# Nanobody substitutions at the surface of SixA

The target was SixA, a phosphohistidine phosphatase from Chloroflexota. The site was a stretch of helices and neighbouring loops, where aliphatic side chains lay among glutamines and charged residues. The binder was a 122-residue nanobody (VHH).

Target sequence: MMELYFLRHGEAEDYRPDDHSRALTPKGKARLQTATSIMKKLDLNISHIYTSPRIRALQTAQIAGEALGIEPQITEHLNYGFNHVALQTILAPHADDARIMLVGHEPTFSQTIAYLTGGNINMKRGGLARVDVGKANLQSGILVWLIAPKVFDALGD

Starting nanobody: EVQLQASGGGFVQPGGSLRLSCAASGSIKSLRISGWFRQAPGKEREFVSAIFSGTGGTSYYADSVKGRFTISRDNSKNTVYLQMNSLRAEDTATYYCAPNILLLNHGGDDYWGQGTQVTVSS

This is the structural model for those sequences.
Amino acid sequence: MMELYFLRHGEAEDYRPDDHSRALTPKGKARLQTATSIMKKLDLNISHIYTSPRIRALQTAQIAGEALGIEPQITEHLNYGFNHVALQTILAPHADDARIMLVGHEPTFSQTIAYLTGGNINMKRGGLARVDVGKANLQSGILVWLIAPKVFDALGD
Amino acid sequence: EVQLQASGGGFVQPGGSLRLSCAASGSIKSLRISGWFRQAPGKEREFVSAIFSGTGGTSYYADSVKGRFTISRDNSKNTVYLQMNSLRAEDTATYYCAPNILLLNHGGDDYWGQGTQVTVSS
């Protein structure tokens, strides 16, 4: 089974006319630095990080990549409009037991996890969900856990 | 100290080419993301392109410049480039580089420098 780690980008600026350029707040960066230091302690053995091209996601992926020692890859498939078809495209070149982090957005992450698992979740900014799934049948997914950023905050203090 | 200076702008006719460069005076870590942004008169600053600084790094482009612009880097010179081909009047703007996008702050005011002007005659 593949292990998929869905990471929602951290806290970002409220609104900009150029939404693509909306960046993480200083608080969002600091919280993610704490969260990713805890993720490193979990020893997840992730081999790849993919990220949405939006600045807040790129910044999130850079922080996670530095903590985990993995250079992220930018893909349009994780931008707005992400779904199980886009996910299948990302997963296609990987082995059936690959461990992959995906950095992206709501509501598309919770909608896709519902497709994979039947579960209805609320993913907070900087939250991390693990979904185990069969590459040949994406609807075989199991939501293993969802970690809210408050948990990372408490463990990092 | 990292010094941020975009250069290589100028006047060009439609269909022409320019190559922008952005040299940083500090070290660049291998996992940094560099980017180019632009601001036309009376408009908000907008994203143009980004690239990871690592050896296998991927790049991304705004739809308006795909196929015409190419971002690249030379880690030995600590420099990011933007090759602009098939230039159009709507590409007229001041171009700004961000050698490390993690340093971008809320509101975009902390770290842009003067930029470099690109003018494409209509």

All structures and binding effects here came from computational prediction, and none was measured. Numbering runs sequentially along each chain and follows no antibody scheme.

In the starting model, CDR1 lay against target L58, Q62, E66 and E71, while CDR2 followed the target loop from E71 to I74. CDR3 reached target E13, K29 and the helix carrying Q59 and Q62. The framework also took part, meeting target residues that included H20, I55 and E76. Each mutant was made from, and compared with, the best design up to that point, which I call the working design.

## The CDR2 turn and the middle of CDR3

Let's talk about T55I, which was predicted to hurt binding relative to the starting design. The threonine in CDR2 only grazed target E71, and the isoleucine did no more, while binder L31 lost its packing against that glutamate. A plausible reading is that a greasy side chain had little to gain beside an acidic residue. The threonine stayed.

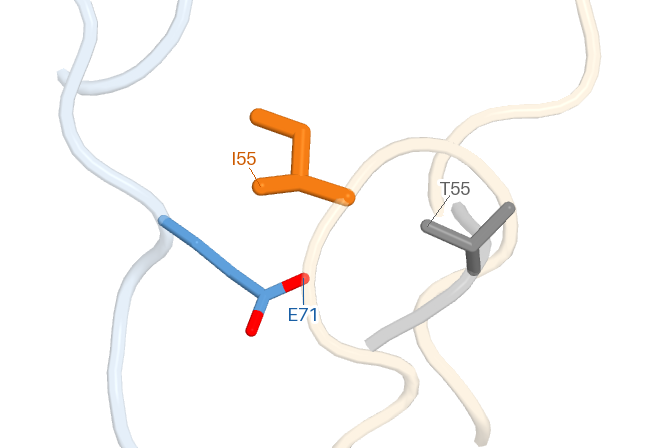
T55I beside target E71, with the old binder laid onto the new pose, the old side chain in gray, the new one in orange and the target residue in blue. The close-ups each come from a single predicted structure, whose polar contacts are dashed; a bond that most other predictions lack is treated as absent in the text.

N100R made the nanobody, by prediction, a far looser binder than the working design. The asparagine in CDR3 had hydrogen-bonded to target Q62, and with arginine the complex could not be modelled reliably. Arginine also donates hydrogen bonds, but it is charged and much longer, so it may not have fitted where a short amide did. It was dropped.

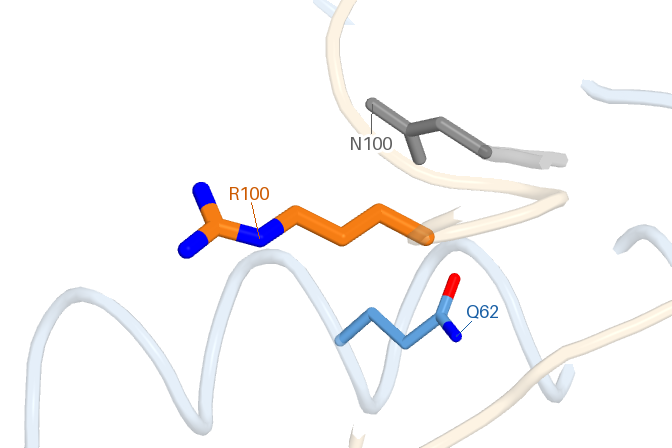
Close-up of N100R with target Q62.

In the L103G mutant, computed recognition of SixA was far poorer than in the working design. This CDR3 leucine had only brushed target K29, yet without it no dependable binding arrangement emerged. So little direct contact does not explain the loss. Glycine frees the backbone, and my guess is that the leucine had helped hold the loop in shape for its neighbours. L103 was retained.

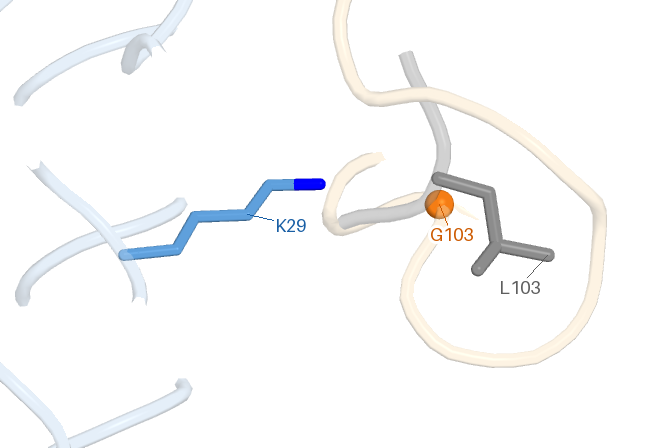
The L103G substitution near target K29.

## CDR2 on the target loop, CDR3 and CDR1 on the helix

Once F52I was made, the nanobody was expected to grip SixA far more tightly than the working design did. The phenylalanine in CDR2 had rested against target E71, P72 and I74. Isoleucine kept those partners and also reached target Q73. A compact, branched side chain apparently followed the contour of this loop better than a broad, flat ring. F52I was carried forward into the working design.

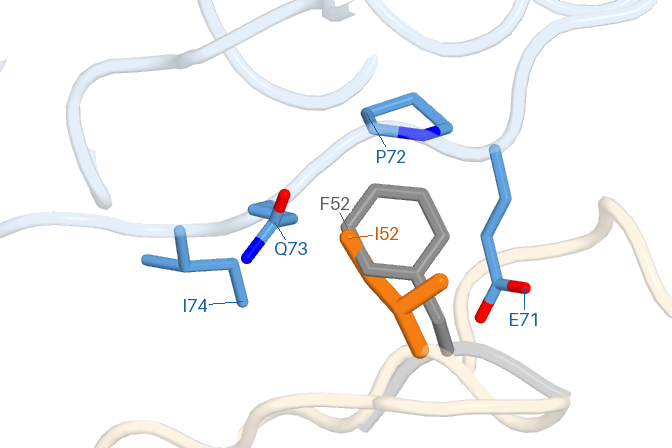
F52I alongside target E71, P72, Q73 and I74.

Relative to that updated working design, I101M made the modelled interaction much weaker. The CDR3 isoleucine had nestled against target L58 and Q59. Methionine kept the backbone hydrogen bond to Q59 but leaned on target I55 instead. Elsewhere, the backbone hydrogen bonds from binder I33 to target Q62 and from binder F47 to target S21 disappeared, as did the contact of binder E46 with target D18. The longer, more flexible chain may have altered how the nanobody sat, and it was not kept.

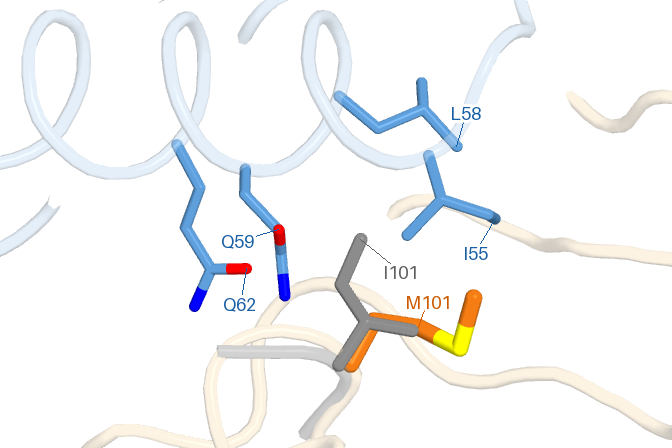
I101M with target I55, L58, Q59 and Q62.

The R32N mutant looked, in the prediction, like a better binder than the working design. The CDR1 arginine had formed a salt bridge with target E66, whereas the asparagine only skimmed target Q62. Binder G57 gained a backbone hydrogen bond to target E71, and binder I33 lost its own to target Q62.

That exchange does not clearly explain the gain. Surface salt bridges are often worth little, because both charges must shed water and a long side chain must hold still, and that may have applied here. R32N joined F52I in the working design.

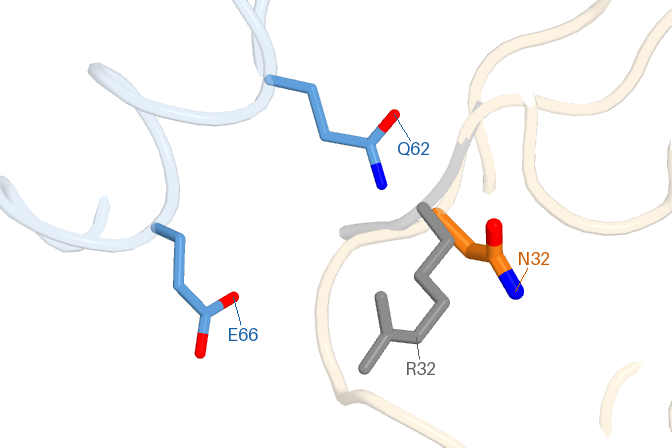
Close-up of R32N with target Q62 and E66.

## CDR2 along target E71 to I74

Next consider G57Q, which left predicted binding about where it was. The glycine's backbone had hydrogen-bonded to target E71, while the glutamine found no lasting partner on SixA. Binder T58 also stopped packing against target I74. Those contacts therefore seemed dispensable, a reason not to credit the benefit of R32N to the G57 bond alone. The working design kept its glycine.

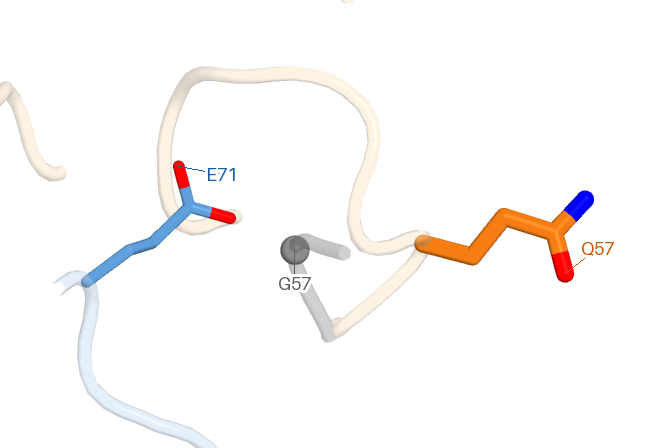
The G57Q substitution near target E71.

S59I gave what was computed to be a far looser binder than the working design. The serine had lain at the fringe of target I74, and the isoleucine made no consistent contact at all. The nanobody shifted, with binder L31 coming away from target G65, E71 and P72. In the framework, F37 picked up target H20, R45 met target D18, and E44 formed a salt bridge with target R54. The added bulk may have tipped the binder toward its framework at the expense of CDR1, and the new contacts did not make up for it. The serine stayed.

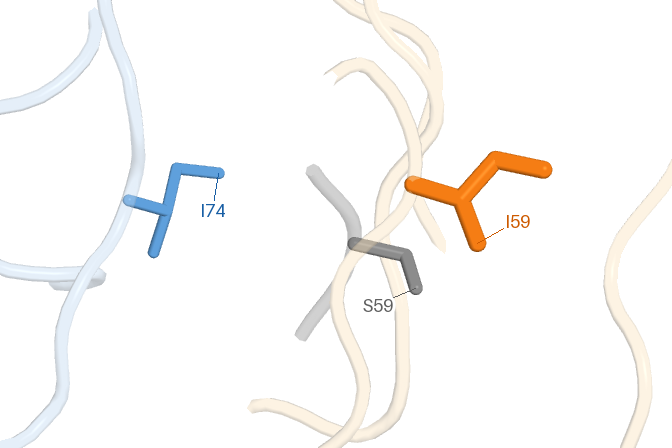
S59I shown with target I74.

With T58S, predicted recognition was roughly equal to that of the working design. Like the threonine, the serine lay against target Q73 and I74 and hydrogen-bonded to the I74 backbone. Both side chains carry a hydroxyl, so the threonine's methyl group probably added little. The bond from binder G57 to target E71 was lost, again without evident cost. The substitution was not adopted.

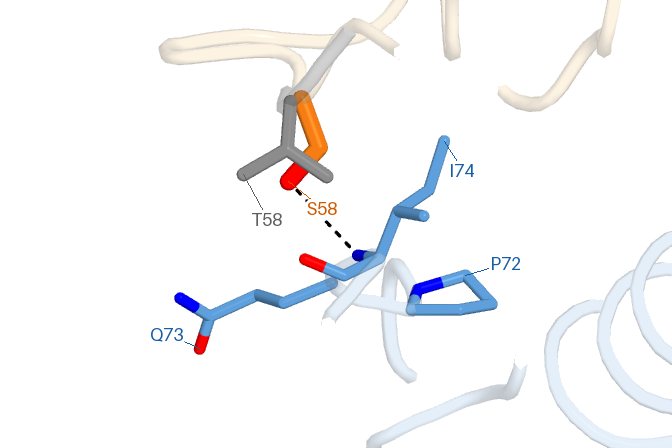
T58S beside target P72, Q73 and I74.

## CDR3 and CDR1 around the Q62 helix

Once L102R was in place, the modelled grip was far looser than the working design's. The CDR3 leucine had fitted against target Q59, Q62 and I63, with a backbone hydrogen bond to target K29. Arginine kept that bond and the Q62 packing, and added a backbone hydrogen bond to Q62 and a salt bridge with target E66. However, it gave up Q59 and I63.

The framework suffered too, as binder E46 left target D18 and binder F47 lost target S21 and I55. I infer that a new charge pair could not replace a well-seated hydrophobic side chain. L102 remained.

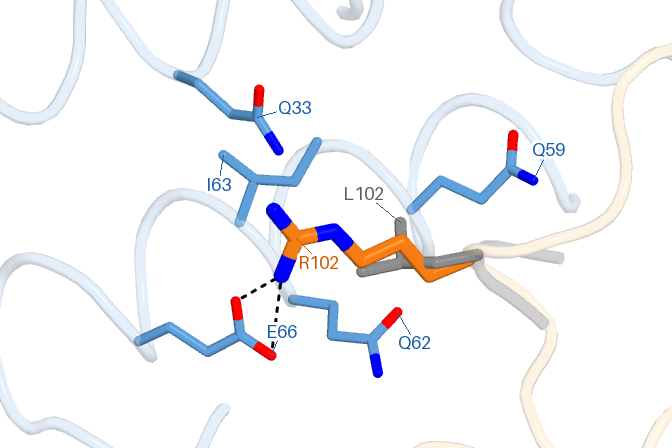
L102R among target Q33, Q59, Q62, I63 and E66.

Compared with the working design, I101L weakened the predicted interaction. Leucine preserved the packing against target L58 and the backbone hydrogen bond to target Q59, but its side chain traded Q59 for target I55. Binder L31 lost target Q62 and P72, and binder G57 lost its bond to target E71. Leucine and methionine both lack isoleucine's branch next to the backbone, and both strayed toward I55, which suggests that shape mattered here as well as hydrophobicity. The isoleucine was kept.

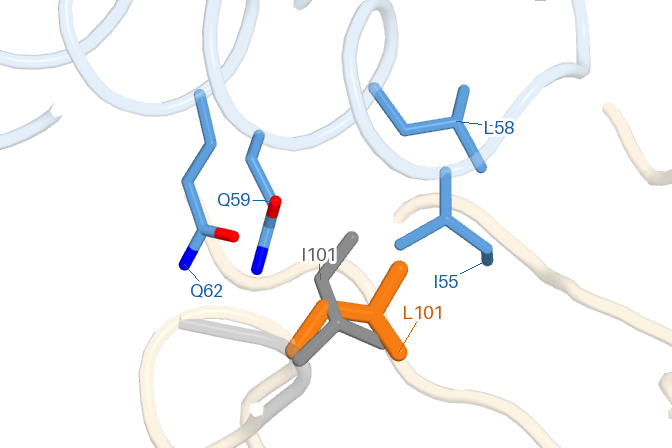
Close-up of I101L with target I55, L58, Q59 and Q62.

The S30N mutant looked neither better nor worse than the working design in the computed comparison. Neither serine nor asparagine held a persistent contact with SixA from this CDR1 position. Exchanging small polar residues at the rim presumably left the interface undisturbed, and the working design was unchanged.

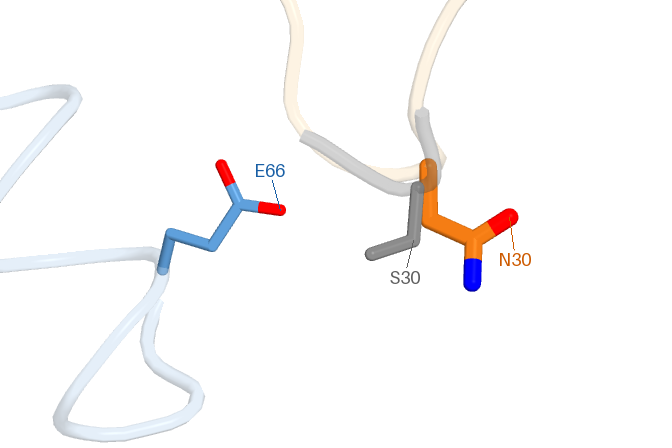
The S30N substitution shown with target E66.

## CDR3 near target K29 and CDR2 near target E71

Now for N105D, which was predicted to hurt binding badly. The CDR3 asparagine had sat against target E13, hydrogen-bonded to the backbone of target L24 and made a backbone hydrogen bond with target K29. The aspartate mutant had no trustworthy placement on SixA. Aspartate is nearly the same shape, but it lacks the amide's hydrogen-bond donor and would bring a negative charge up to E13. Either could have been responsible, and the substitution was discarded.

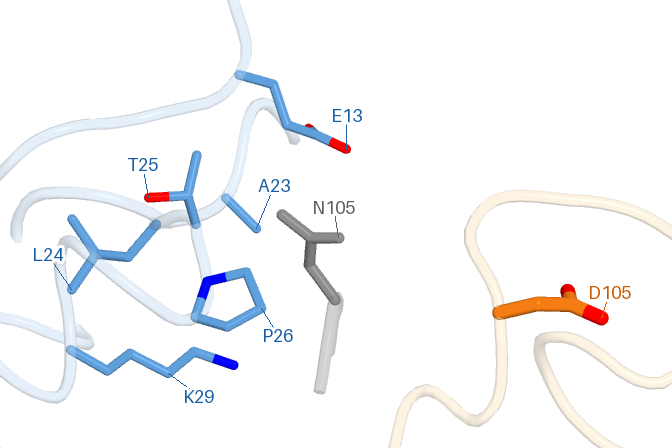
N105D laid onto the earlier design's pose, with target E13, A23, L24, T25, P26 and K29.

G56S made the nanobody neither tighter nor looser than the working design, according to the prediction. The CDR2 glycine had made only glancing contact with target E71, while the serine formed both backbone and side-chain hydrogen bonds with it. Exposed hydrogen bonds compete with water, which may be why they brought no net benefit. G56 was left in place.

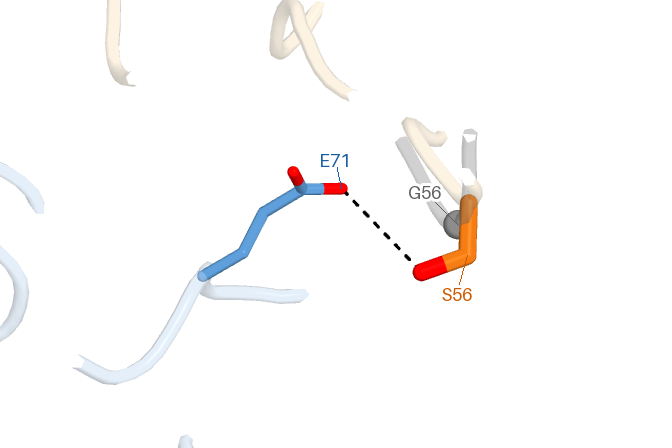
Close-up of G56S with target E71.

In the N105L mutant, modelled recognition fell far below that of the working design. Where asparagine had engaged target E13, L24 and K29, leucine gave no reliable complex to inspect. Leucine is uncharged, so repulsion from E13 could not account for both results at this position. Aspartate and leucine do share the lack of a side-chain donor, which points to the bond with the L24 backbone as a likely factor. N105 stayed.

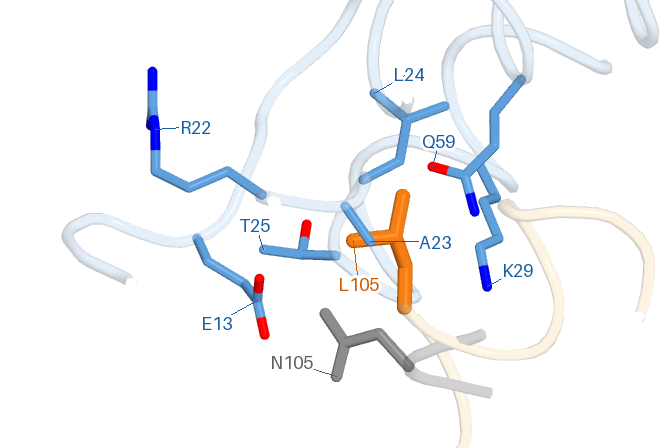
N105L laid onto the earlier design's pose, with target residues including E13, L24, K29 and Q59.

With L102F made, the nanobody was expected to hold SixA much more loosely than the working design did. The leucine had lain against target Q59, Q62 and I63, but the phenylalanine mutant could not be placed with any certainty. Hydrophobicity alone was apparently not enough. Phenylalanine and arginine are both larger than leucine, so limited room would fit both outcomes. The leucine was retained.

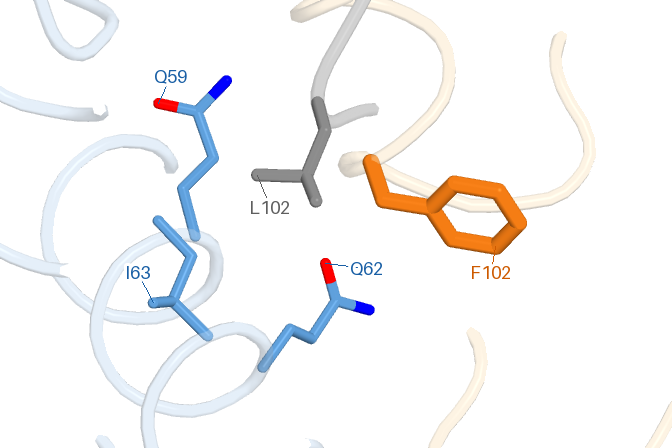
L102F beside target Q59, Q62 and I63.

Relative to the working design, G54D made the computed interaction weaker. The CDR2 glycine had lightly touched target E71, and the aspartate kept no stable contact. Binder I33 regained its backbone hydrogen bond to target Q62, while binder G57 lost its bond to E71 and binder T58 lost its packing against target I74. The same losses had been harmless in G57Q, so they are an incomplete explanation. An acid may have been unwelcome in the neighbourhood of E71, or the turn may have needed glycine's flexibility. G54D was not carried forward.

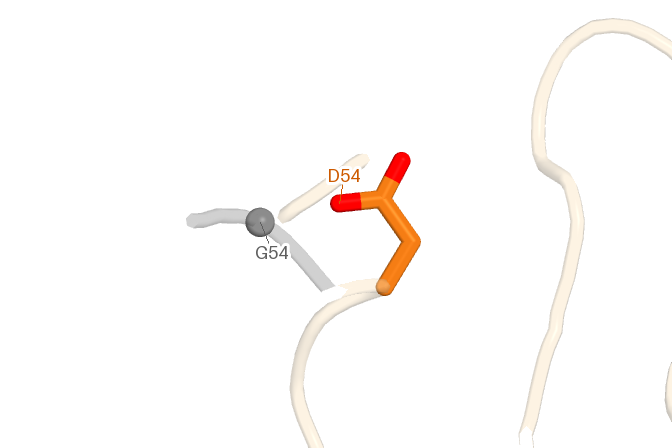
Close-up of G54D, with the old binder laid onto the new pose and no target residue near enough to be drawn.

## The whole interface

The best design overall carried F52I and R32N. Its interface was modelled with confidence, and it was predicted to bind far better than the starting nanobody.

Final sequence: EVQLQASGGGFVQPGGSLRLSCAASGSIKSLNISGWFRQAPGKEREFVSAIISGTGGTSYYADSVKGRFTISRDNSKNTVYLQMNSLRAEDTATYYCAPNILLLNHGGDDYWGQGTQVTVSS

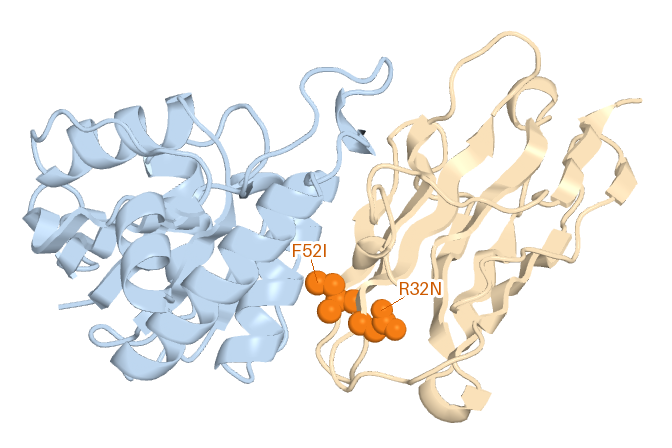
The final complex, with SixA in pale blue, the nanobody in pale orange and the side chains changed by R32N and F52I as orange spheres.

In CDR3, the predictions favored short amides at binder positions 100 and 105, the former facing target Q62 and the latter target E13 and the L24 backbone. Between them they favored isoleucine at 101 against target L58 and Q59, leucine at 102 against target Q59, Q62 and I63, and leucine over glycine at 103. In CDR2, branched isoleucine at 52 suited the target's E71 to I74 loop better than phenylalanine, and either threonine or serine served at 58. In CDR1, neutral asparagine at 32 was preferred to arginine. Binder L31, I33, F37, F47 and Y60 supplied further packing, although none was varied.

The predictions argued against larger side chains at binder positions 59, 100 and 102, a reshaped one at 101, loss of the amide at 105, aspartate at 54 and isoleucine at 55. Positions 30, 56 and 57 tolerated the neutral polar residues tried but gained nothing. Overall, the models favored close-fitting aliphatic side chains and well-placed amides over extra salt bridges or hydrogen bonds at the rim.